Student: A leucine near the end of a helix sits at the heart of this site on type I 3-dehydroquinate dehydratase from Enterobacteriaceae. How does our 78-residue minibinder meet it?

The target is: MFNIMIRKFGEMTFEKAGVARTEEEAMSLVLVALRSSPEIIDAEYVAAEGEIKEIKAVAKELGVKGFRKLKLSRESYVIGKQGQYLDENSAIVLLNKITRYGFQIEQYKTCFELYEKGLLDTLTIVRA

The starting binder is: SRERRLLERIREEVRYIMPELREYIRLAEGETRRELERLYEILKNNPNPPPREFERLRRRYHRLSKAFLIEYYERRLQ

Structure prediction before any mutation:
């Protein structure tokens, strides 16, 4: 099963627009979304169970230490450890993966600081 | 000031766009790839454009990224 994810003009994060049973169906629904909706500027599909697993795998590949689930009403995770540094390019890759799978970083200030400073202390991500 | 906050948002948005452009260029073909490459060079050479120019460049980015995605998924379905 795959989640169909879309991002609209003026939005920084993806939202879930549907589901598909097969990869071919998922690709077809992404095409329909892109062709039929002028406000949709980006679309993709992701394995429904694999979203957070993919984010965790990318964080681990980038050398980020720490990844834990929070017990909150919305699906939430903490990534990183205090004092950890992540270079600007790695921070951009991680932030892009987080937002493409429909999570938000708790505050834009944190996102801005990552781009400017290349610092990843700890990030709280929340399913949008 | 309002101007400073606007310029900071533009700078942040350009930094978000640039990695996506590189990935799209890597995967794109034909004229869409060449158009994406031209946009990438414009933003690389002017990473903090004035707000009116940035609005024009952002619309161009959205048009090109969408065209790329449609072409990309069409190829994968064939």
């Amino acid at each position: 099963m795959f989640n169909i994810m879309i991002r609209k003009f003026g939005e920084m994060t993806f939202e879930k627009a549907g589901v598909a049973r097969t990869e071919e169906e998922a690709m077809s629904l992404v095409l329909v979304a892109l062709r039929s909706s002028p406000e949709i500027i980006d679309a993709e599909y992701v394995a429904a169970e694999g979203e957070i697993k993919e984010i965790k795998a990318v964080a681990k590949e980038l050398g980020v230490k720490g990844f834990r689930k929070l017990k909150l009403s919305r699906e939430s995770y903490v990534i990183g450890k205090q004092g950890q540094y992540l270079d600007e390019n790695s921070a951009i890759v991680l932030l892009n993966k987080i937002t493409r799978y429909g999570f938000q970083i708790e505050q834009y200030k944190t996102c801005f600081e990552l781009y400017e400073k290349g610092l990843l202390d700890t990030l709280t991500i929340v399913r949008a | 000031s309002r101007e400073r906050r606007l310029l900071e948002r533009i700078r942040e948005e350009v930094r978000y766009i640039m990695p996506e452009l590189r990935e799209y260029i890597r995967l794109a073909e034909g004229e869409t790839r060449r158009e994406l490459e031209r946009l990438y060079e414009i933003l690389k050479n002017n990473p903090n454009p004035p707000p009116r120019e940035f609005e024009r460049l952002r619309r161009r980015y959205h048009r090109l990224s969408k065209a790329f995605l449609i072409e990309y998924y069409e190829r994968r379905l064939q």

Tutor: That is target L34, and the binder's third helix lies against it and nearby M27 and L31. The first helix reaches toward target I92, N96 and Y115. Every structure and binding verdict here is computed, not measured.

Student: With L69->F/E74->D, is binding tightened or loosened?

Tutor: Greatly loosened, by prediction. Binder L69 rests on target L34 and D42, while E74 pairs with target R35. The variant cannot be placed reliably, so crowding by phenylalanine is only a guess.

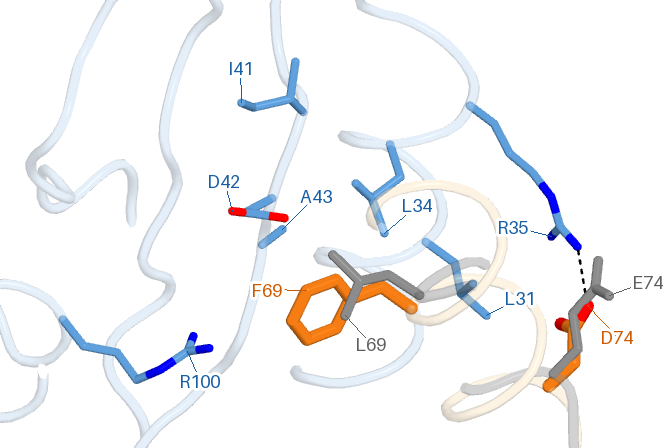
L69->F/E74->D near target L34, R35 and D42, with old side chains gray, new ones orange and target residues blue. The close-ups each come from a single predicted structure, whose polar contacts are dashed; the description keeps to bonds found in a majority of the models.

Student: Should E8->Q/E20->M/R76->Y be considered a downgrade?

Tutor: Yes, a predicted downgrade, with no dependable structure. Originally, E8 touches target F112, E20 pairs with target R100, and R76 pairs with target E23. Neutral replacements cannot keep those salt bridges, which may explain it.

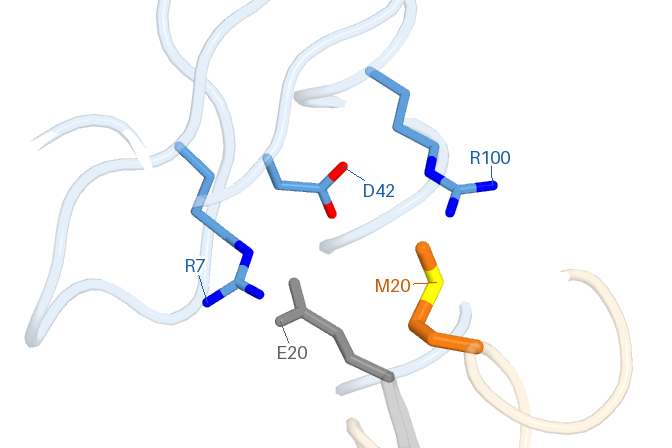
E20->M beside target R7, D42 and R100.

Student: Suppose H62->R/I70->F is introduced. What happens?

Tutor: Binding is expected to weaken sharply. H62 lies against target F9 and I41, and I70 against target L31 and L34. The larger replacements may not fit, though their placement is uncertain.

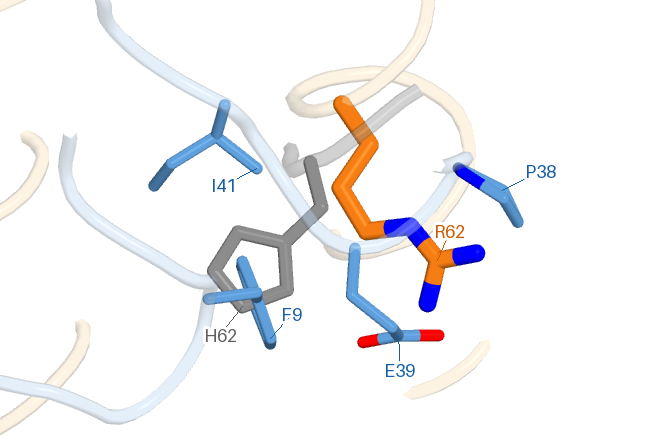
H62->R near target F9, P38 and I41.

Student: Any benefit from E8->D/E20->D/K66->R/E74->D?

Tutor: No predicted benefit, no harm. Arginine keeps K66's hydrogen bonds to the backbone of target L34, S37 and I40, and D74 still pairs with target R35. The shorter D8 and D20 lose target F112 and R100 respectively, perhaps offset by new bonds from binder H62 and S65 to the target backbone. The starting binder stays.

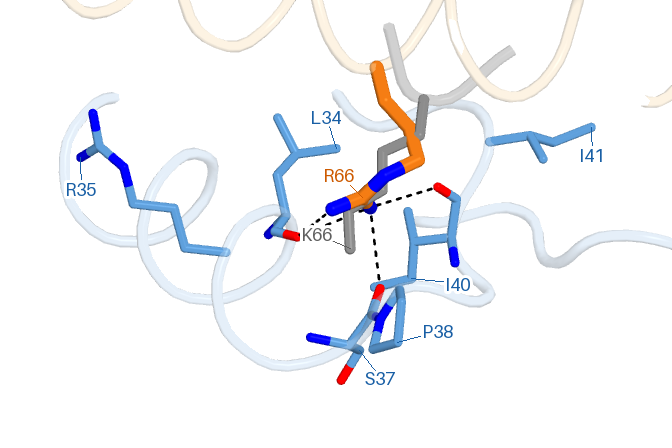
K66->R beside target L34, S37 and I40.

Student: Does E12->I/Y16->F/H62->N tighten or loosen binding?

Tutor: It tightens in the model, making this the best design so far. The contacts don't explain why: positions 12 and 16 let go of target Y115 and N96, and N62 keeps target I41 but loses F9. All three swaps carry forward.

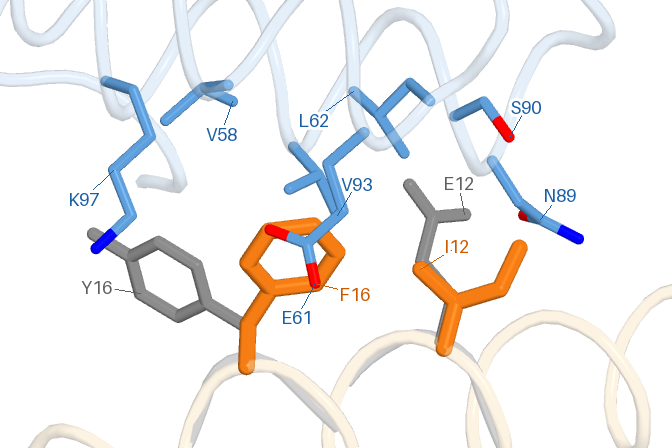
Y16->F/E12->I with target N89, V93 and K97, the old binder laid onto the new pose.

Student: Is I12->E/E13->Y/Y24->F a downgrade from that?

Tutor: Yes, according to the prediction. E12 gains contact with target C111, F112 and Y115, while positions 13 and 24 hardly engage the target before or after. Added contact evidently need not mean a better design.

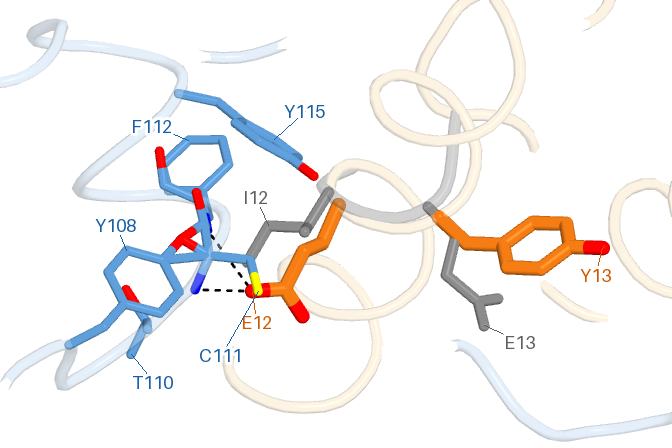
I12->E/E13->Y near target C111, F112 and Y115, the old binder laid onto the new pose.

Student: What happens if we introduce F16->L/E74->D/L77->F?

Tutor: Predicted binding falls steeply, leaving no trustworthy pose. Beforehand, F16 has no stable partner and L77 sits on target M27 and S28. D74 keeps its bridge to target R35 in an earlier design, so I suspect the other swaps.

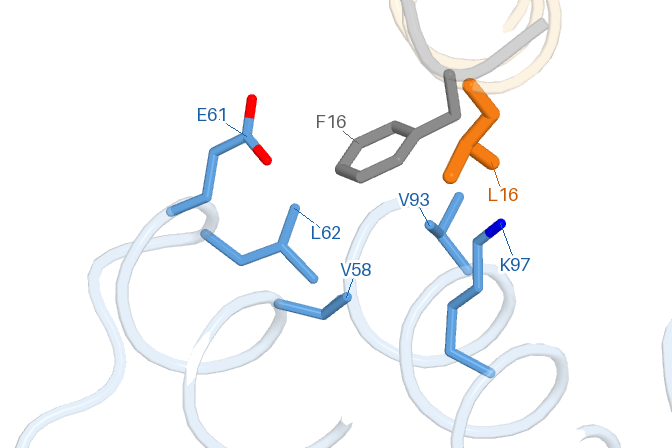
F16->L with target L62, V93 and K97, the variant laid onto the earlier pose.

Student: Any binding benefit from P19->Y/E74->S?

Tutor: Yes, a predicted benefit, and both swaps are kept. Where P19 has no lasting contact, tyrosine spreads over target I92, V93 and N96, plausibly burying more surface. S74 trades packing and a salt bridge for a hydrogen bond to target R35, and binder E20 gains one to target N96.

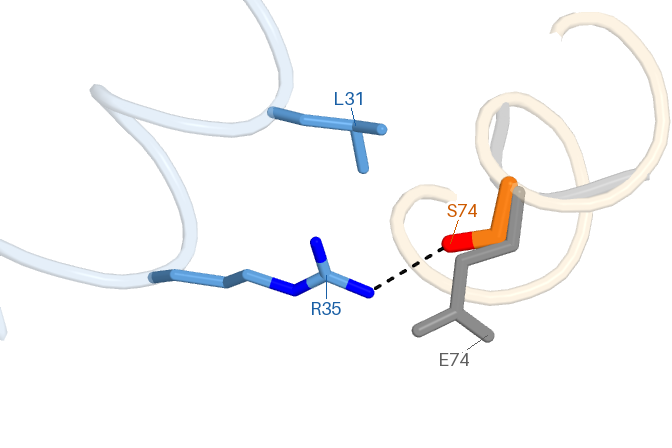
E74->S near target L31 and R35, the old binder laid onto the new pose.

Student: With E8->R/R9->E/E20->N/Y61->L, is binding tighter or looser?

Tutor: Tighter, as modelled, and this becomes the best design so far. E8 sits near the target's acidic E113 and E116, whereas arginine forms a salt bridge with E116. N20 gives up bridges to target R7 and R100, but hydrogen-bonds to N96 and R100 without putting a negative charge beside target D42. Positions 9 and 61 make little contact, so relief of repulsion is a reasonable inference.

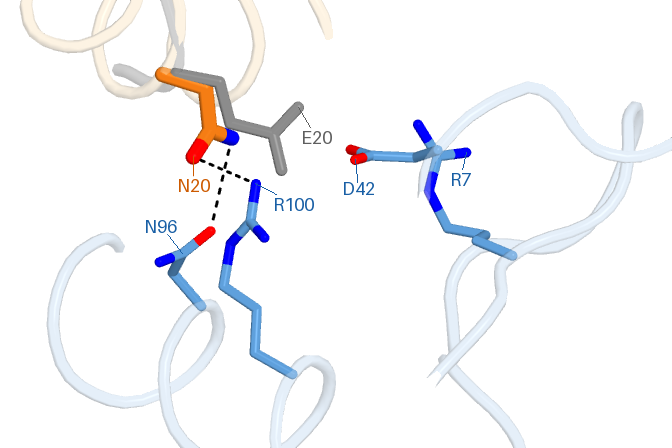
E20->N among target R7, D42, N96 and R100.

Student: Would K66->Y/I70->V/L77->K count as a downgrade?

Tutor: Yes, a severe one by prediction, with no credible pose. Tyrosine probably cannot reproduce K66's bonds to the target backbone. Valine offers target L31 and L34 less surface, and lysine brings a charge to target M27.

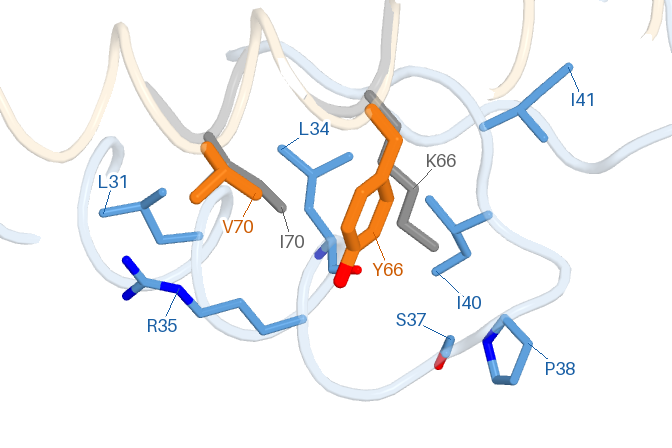
K66->Y/I70->V near target L31, L34 and I40, the variant laid onto the earlier pose.

Student: Suppose we make N20->P/K66->H. What follows?

Tutor: Binding is expected to weaken. P20 loses the hydrogen bonds to target N96 and R100. H66 still bonds to the backbone of target L34 and S37, but no longer to I40.

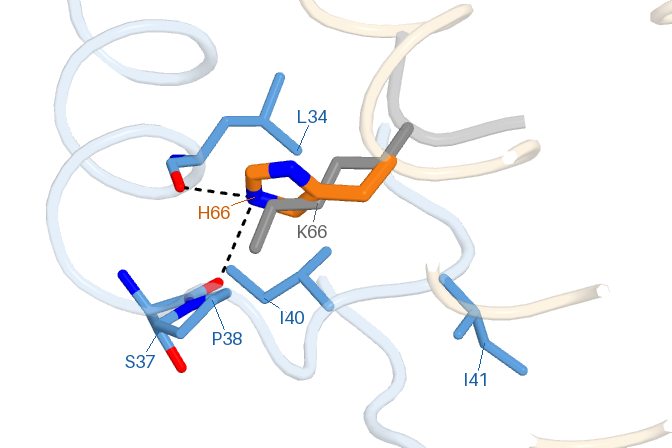
K66->H beside target L34, S37 and I40.

Student: Anything gained from K66->L/I70->M/R76->Y?

Tutor: Nothing, it's a large predicted liability. Leucine's side chain cannot donate hydrogen bonds and merely touches target I41. M70 loses target L31, and Y76 keeps target M27 but drops the polar links to E23 and Y45.

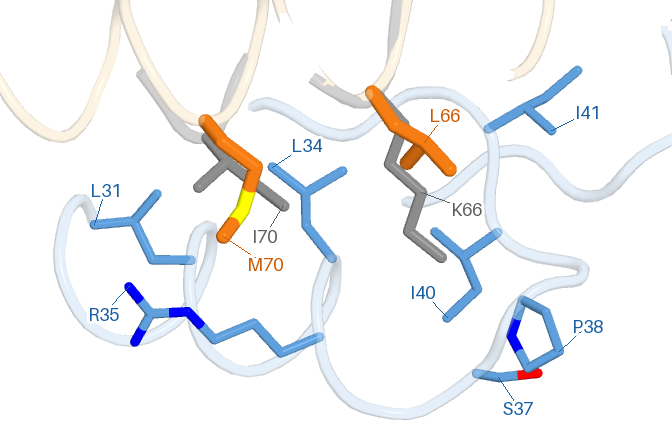
K66->L/I70->M near target L31, L34 and I41.

Student: Does R11->Y/I12->R/Y24->F/Y73->T tighten or loosen the hold?

Tutor: The modelled hold is far looser, and the pose unresolved. In the best design so far, R11 pairs with target E116, I12 now rests on target F112 and Y115, Y24 bonds to target D42 and R100, and Y73 covers target M27, V30, L31 and Y45. Each swap removes chemistry suited to those partners, so any could matter.

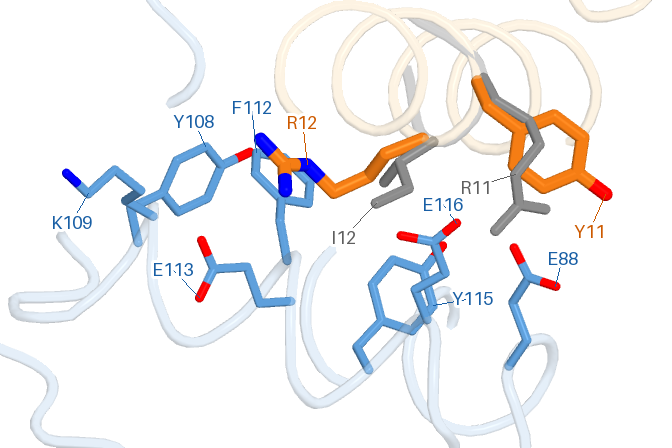
R11->Y/I12->R near target F112, Y115 and E116, the variant laid onto the earlier pose.

Student: Is R8->L/K66->M a step down?

Tutor: Yes, a predicted step down. Both replacements still touch the target, but L8 loses the bridge to target E116 and M66 the backbone hydrogen bonds. Greasy contact seems a poor substitute.

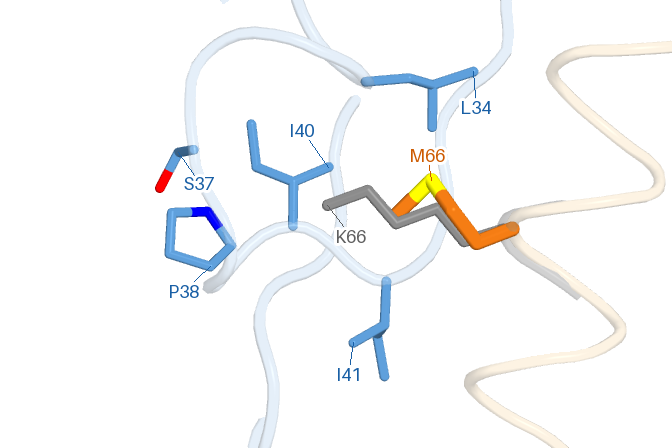
K66->M beside target L34, I40 and I41.

Student: What would R8->H/R15->Y/K66->R/L69->N do?

Tutor: Weaken binding, the model suggests. R66 keeps the backbone bonds, but H8 and Y15 give up salt bridges to target E116 and E88. N69 bonds to target D42, yet sets a polar group against target L34, which may be costly.

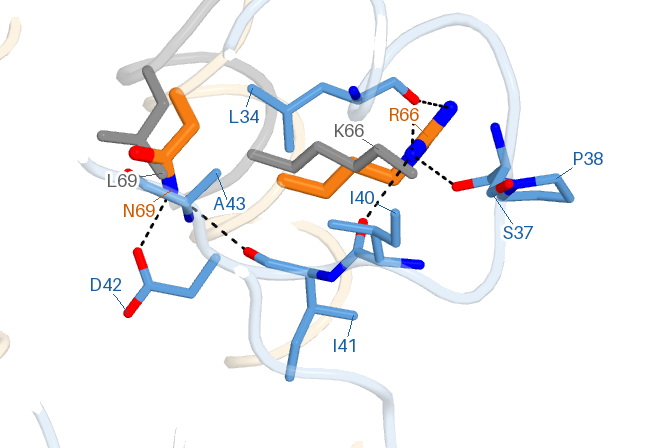
K66->R/L69->N near target L34, I40 and D42.

Student: Any benefit from R15->Q/F16->G/Y19->A/Y24->F?

Tutor: None, and the predicted cost is heavy. F16 by now nestles among target M12, I92, L95 and N96, and glycine and alanine strip away most of the packing at 16 and 19. Q15 loses target E88 and N89, while F24 lacks the hydroxyl for target D42 and R100.

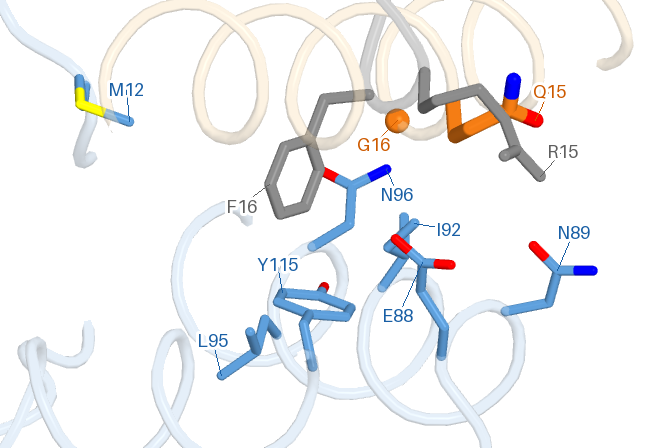
F16->G/R15->Q near target M12, E88, I92 and N96.

Student: With R5->P/K66->P, tightened or loosened?

Tutor: Much loosened in the prediction, with no reliable placement. R5 has no regular target partner, but proline at 66 removes the amine that bonds to the target backbone. Either proline could also distort its helix.

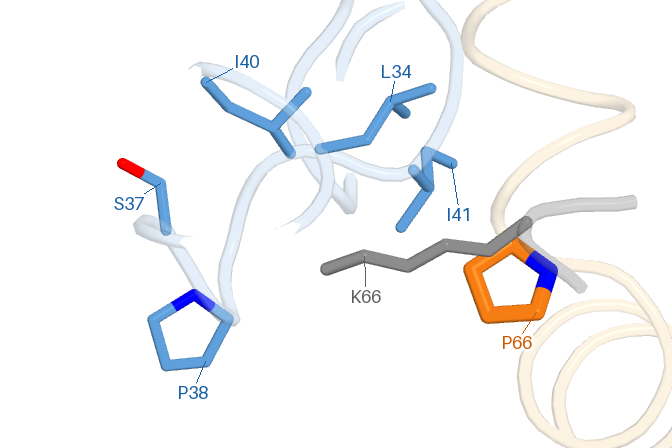
K66->P near target L34, S37 and I40, the variant laid onto the earlier pose.

Student: Should we call P50->D/A67->R/S74->E a downgrade?

Tutor: No, essentially a lateral move as computed, and it isn't kept. Positions 50 and 67 stay off the target. E74 regains packing on target L31 and the bridge to R35, while binder R15 loses its bond to target N89.

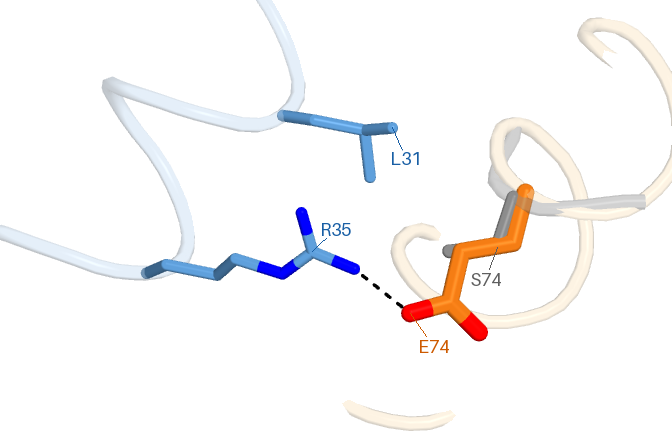
S74->E beside target L31 and R35.

Student: Suppose R76->V/L77->P goes in. What happens to binding?

Tutor: It is expected to weaken greatly. V76 still touches target M27 but loses E23 and Y45. P77 leaves target E24, M27 and S28, and may fray the binder's helix end.

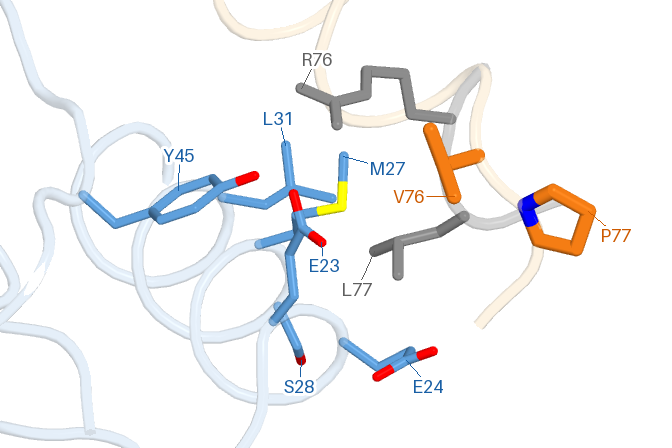
R76->V/L77->P near target E23, M27 and Y45.

Student: Which design is best overall?

Tutor: The one carrying E8->R/R9->E/E12->I/Y16->F/P19->Y/E20->N/Y61->L/H62->N/E74->S. Its interface is confidently modelled, and its predicted binding is far better than the start's.

Its sequence is: SRERRLLREIRIEVRFIMYNLREYIRLAEGETRRELERLYEILKNNPNPPPREFERLRRRLNRLSKAFLIEYYSRRLQ

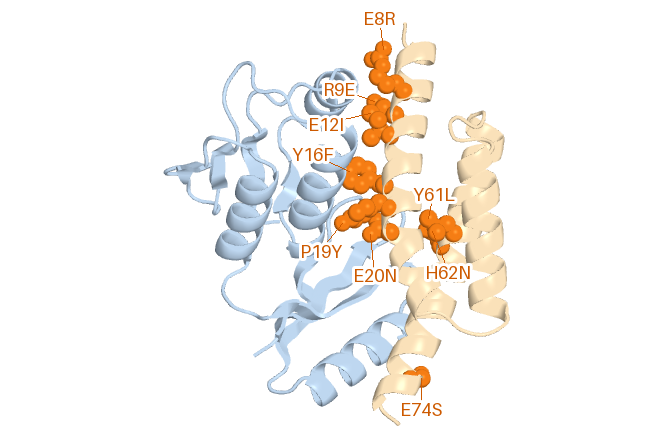
The final complex, with the target pale blue, the binder pale orange and changed side chains as orange spheres.

Student: So what does this target want?

Tutor: On the binder's third helix, the predictions favor a long, positive hydrogen-bond donor at 66 for the backbone of target L34, S37 and I40. Lysine serves, and arginine keeps those bonds. They favor hydrophobic L69, I70, Y73 and L77 along target M27, L31 and L34, with R76 reaching target E23 and Y45. Position 74 appears to accept serine or an acid.

On the first helix, they favor arginines at 8, 11 and 15 facing target E116 and E88, isoleucine at 12 against target F112 and Y115, aromatics at 16 and 19 over target I92, and neutral hydrogen bonders at 20 and 24 near target R100.

Because the swaps come in groups, each preference is an inference. The predictions argue against prolines at helical contacts, greasy replacements for K66 or R76, and shrinking the interface aromatics.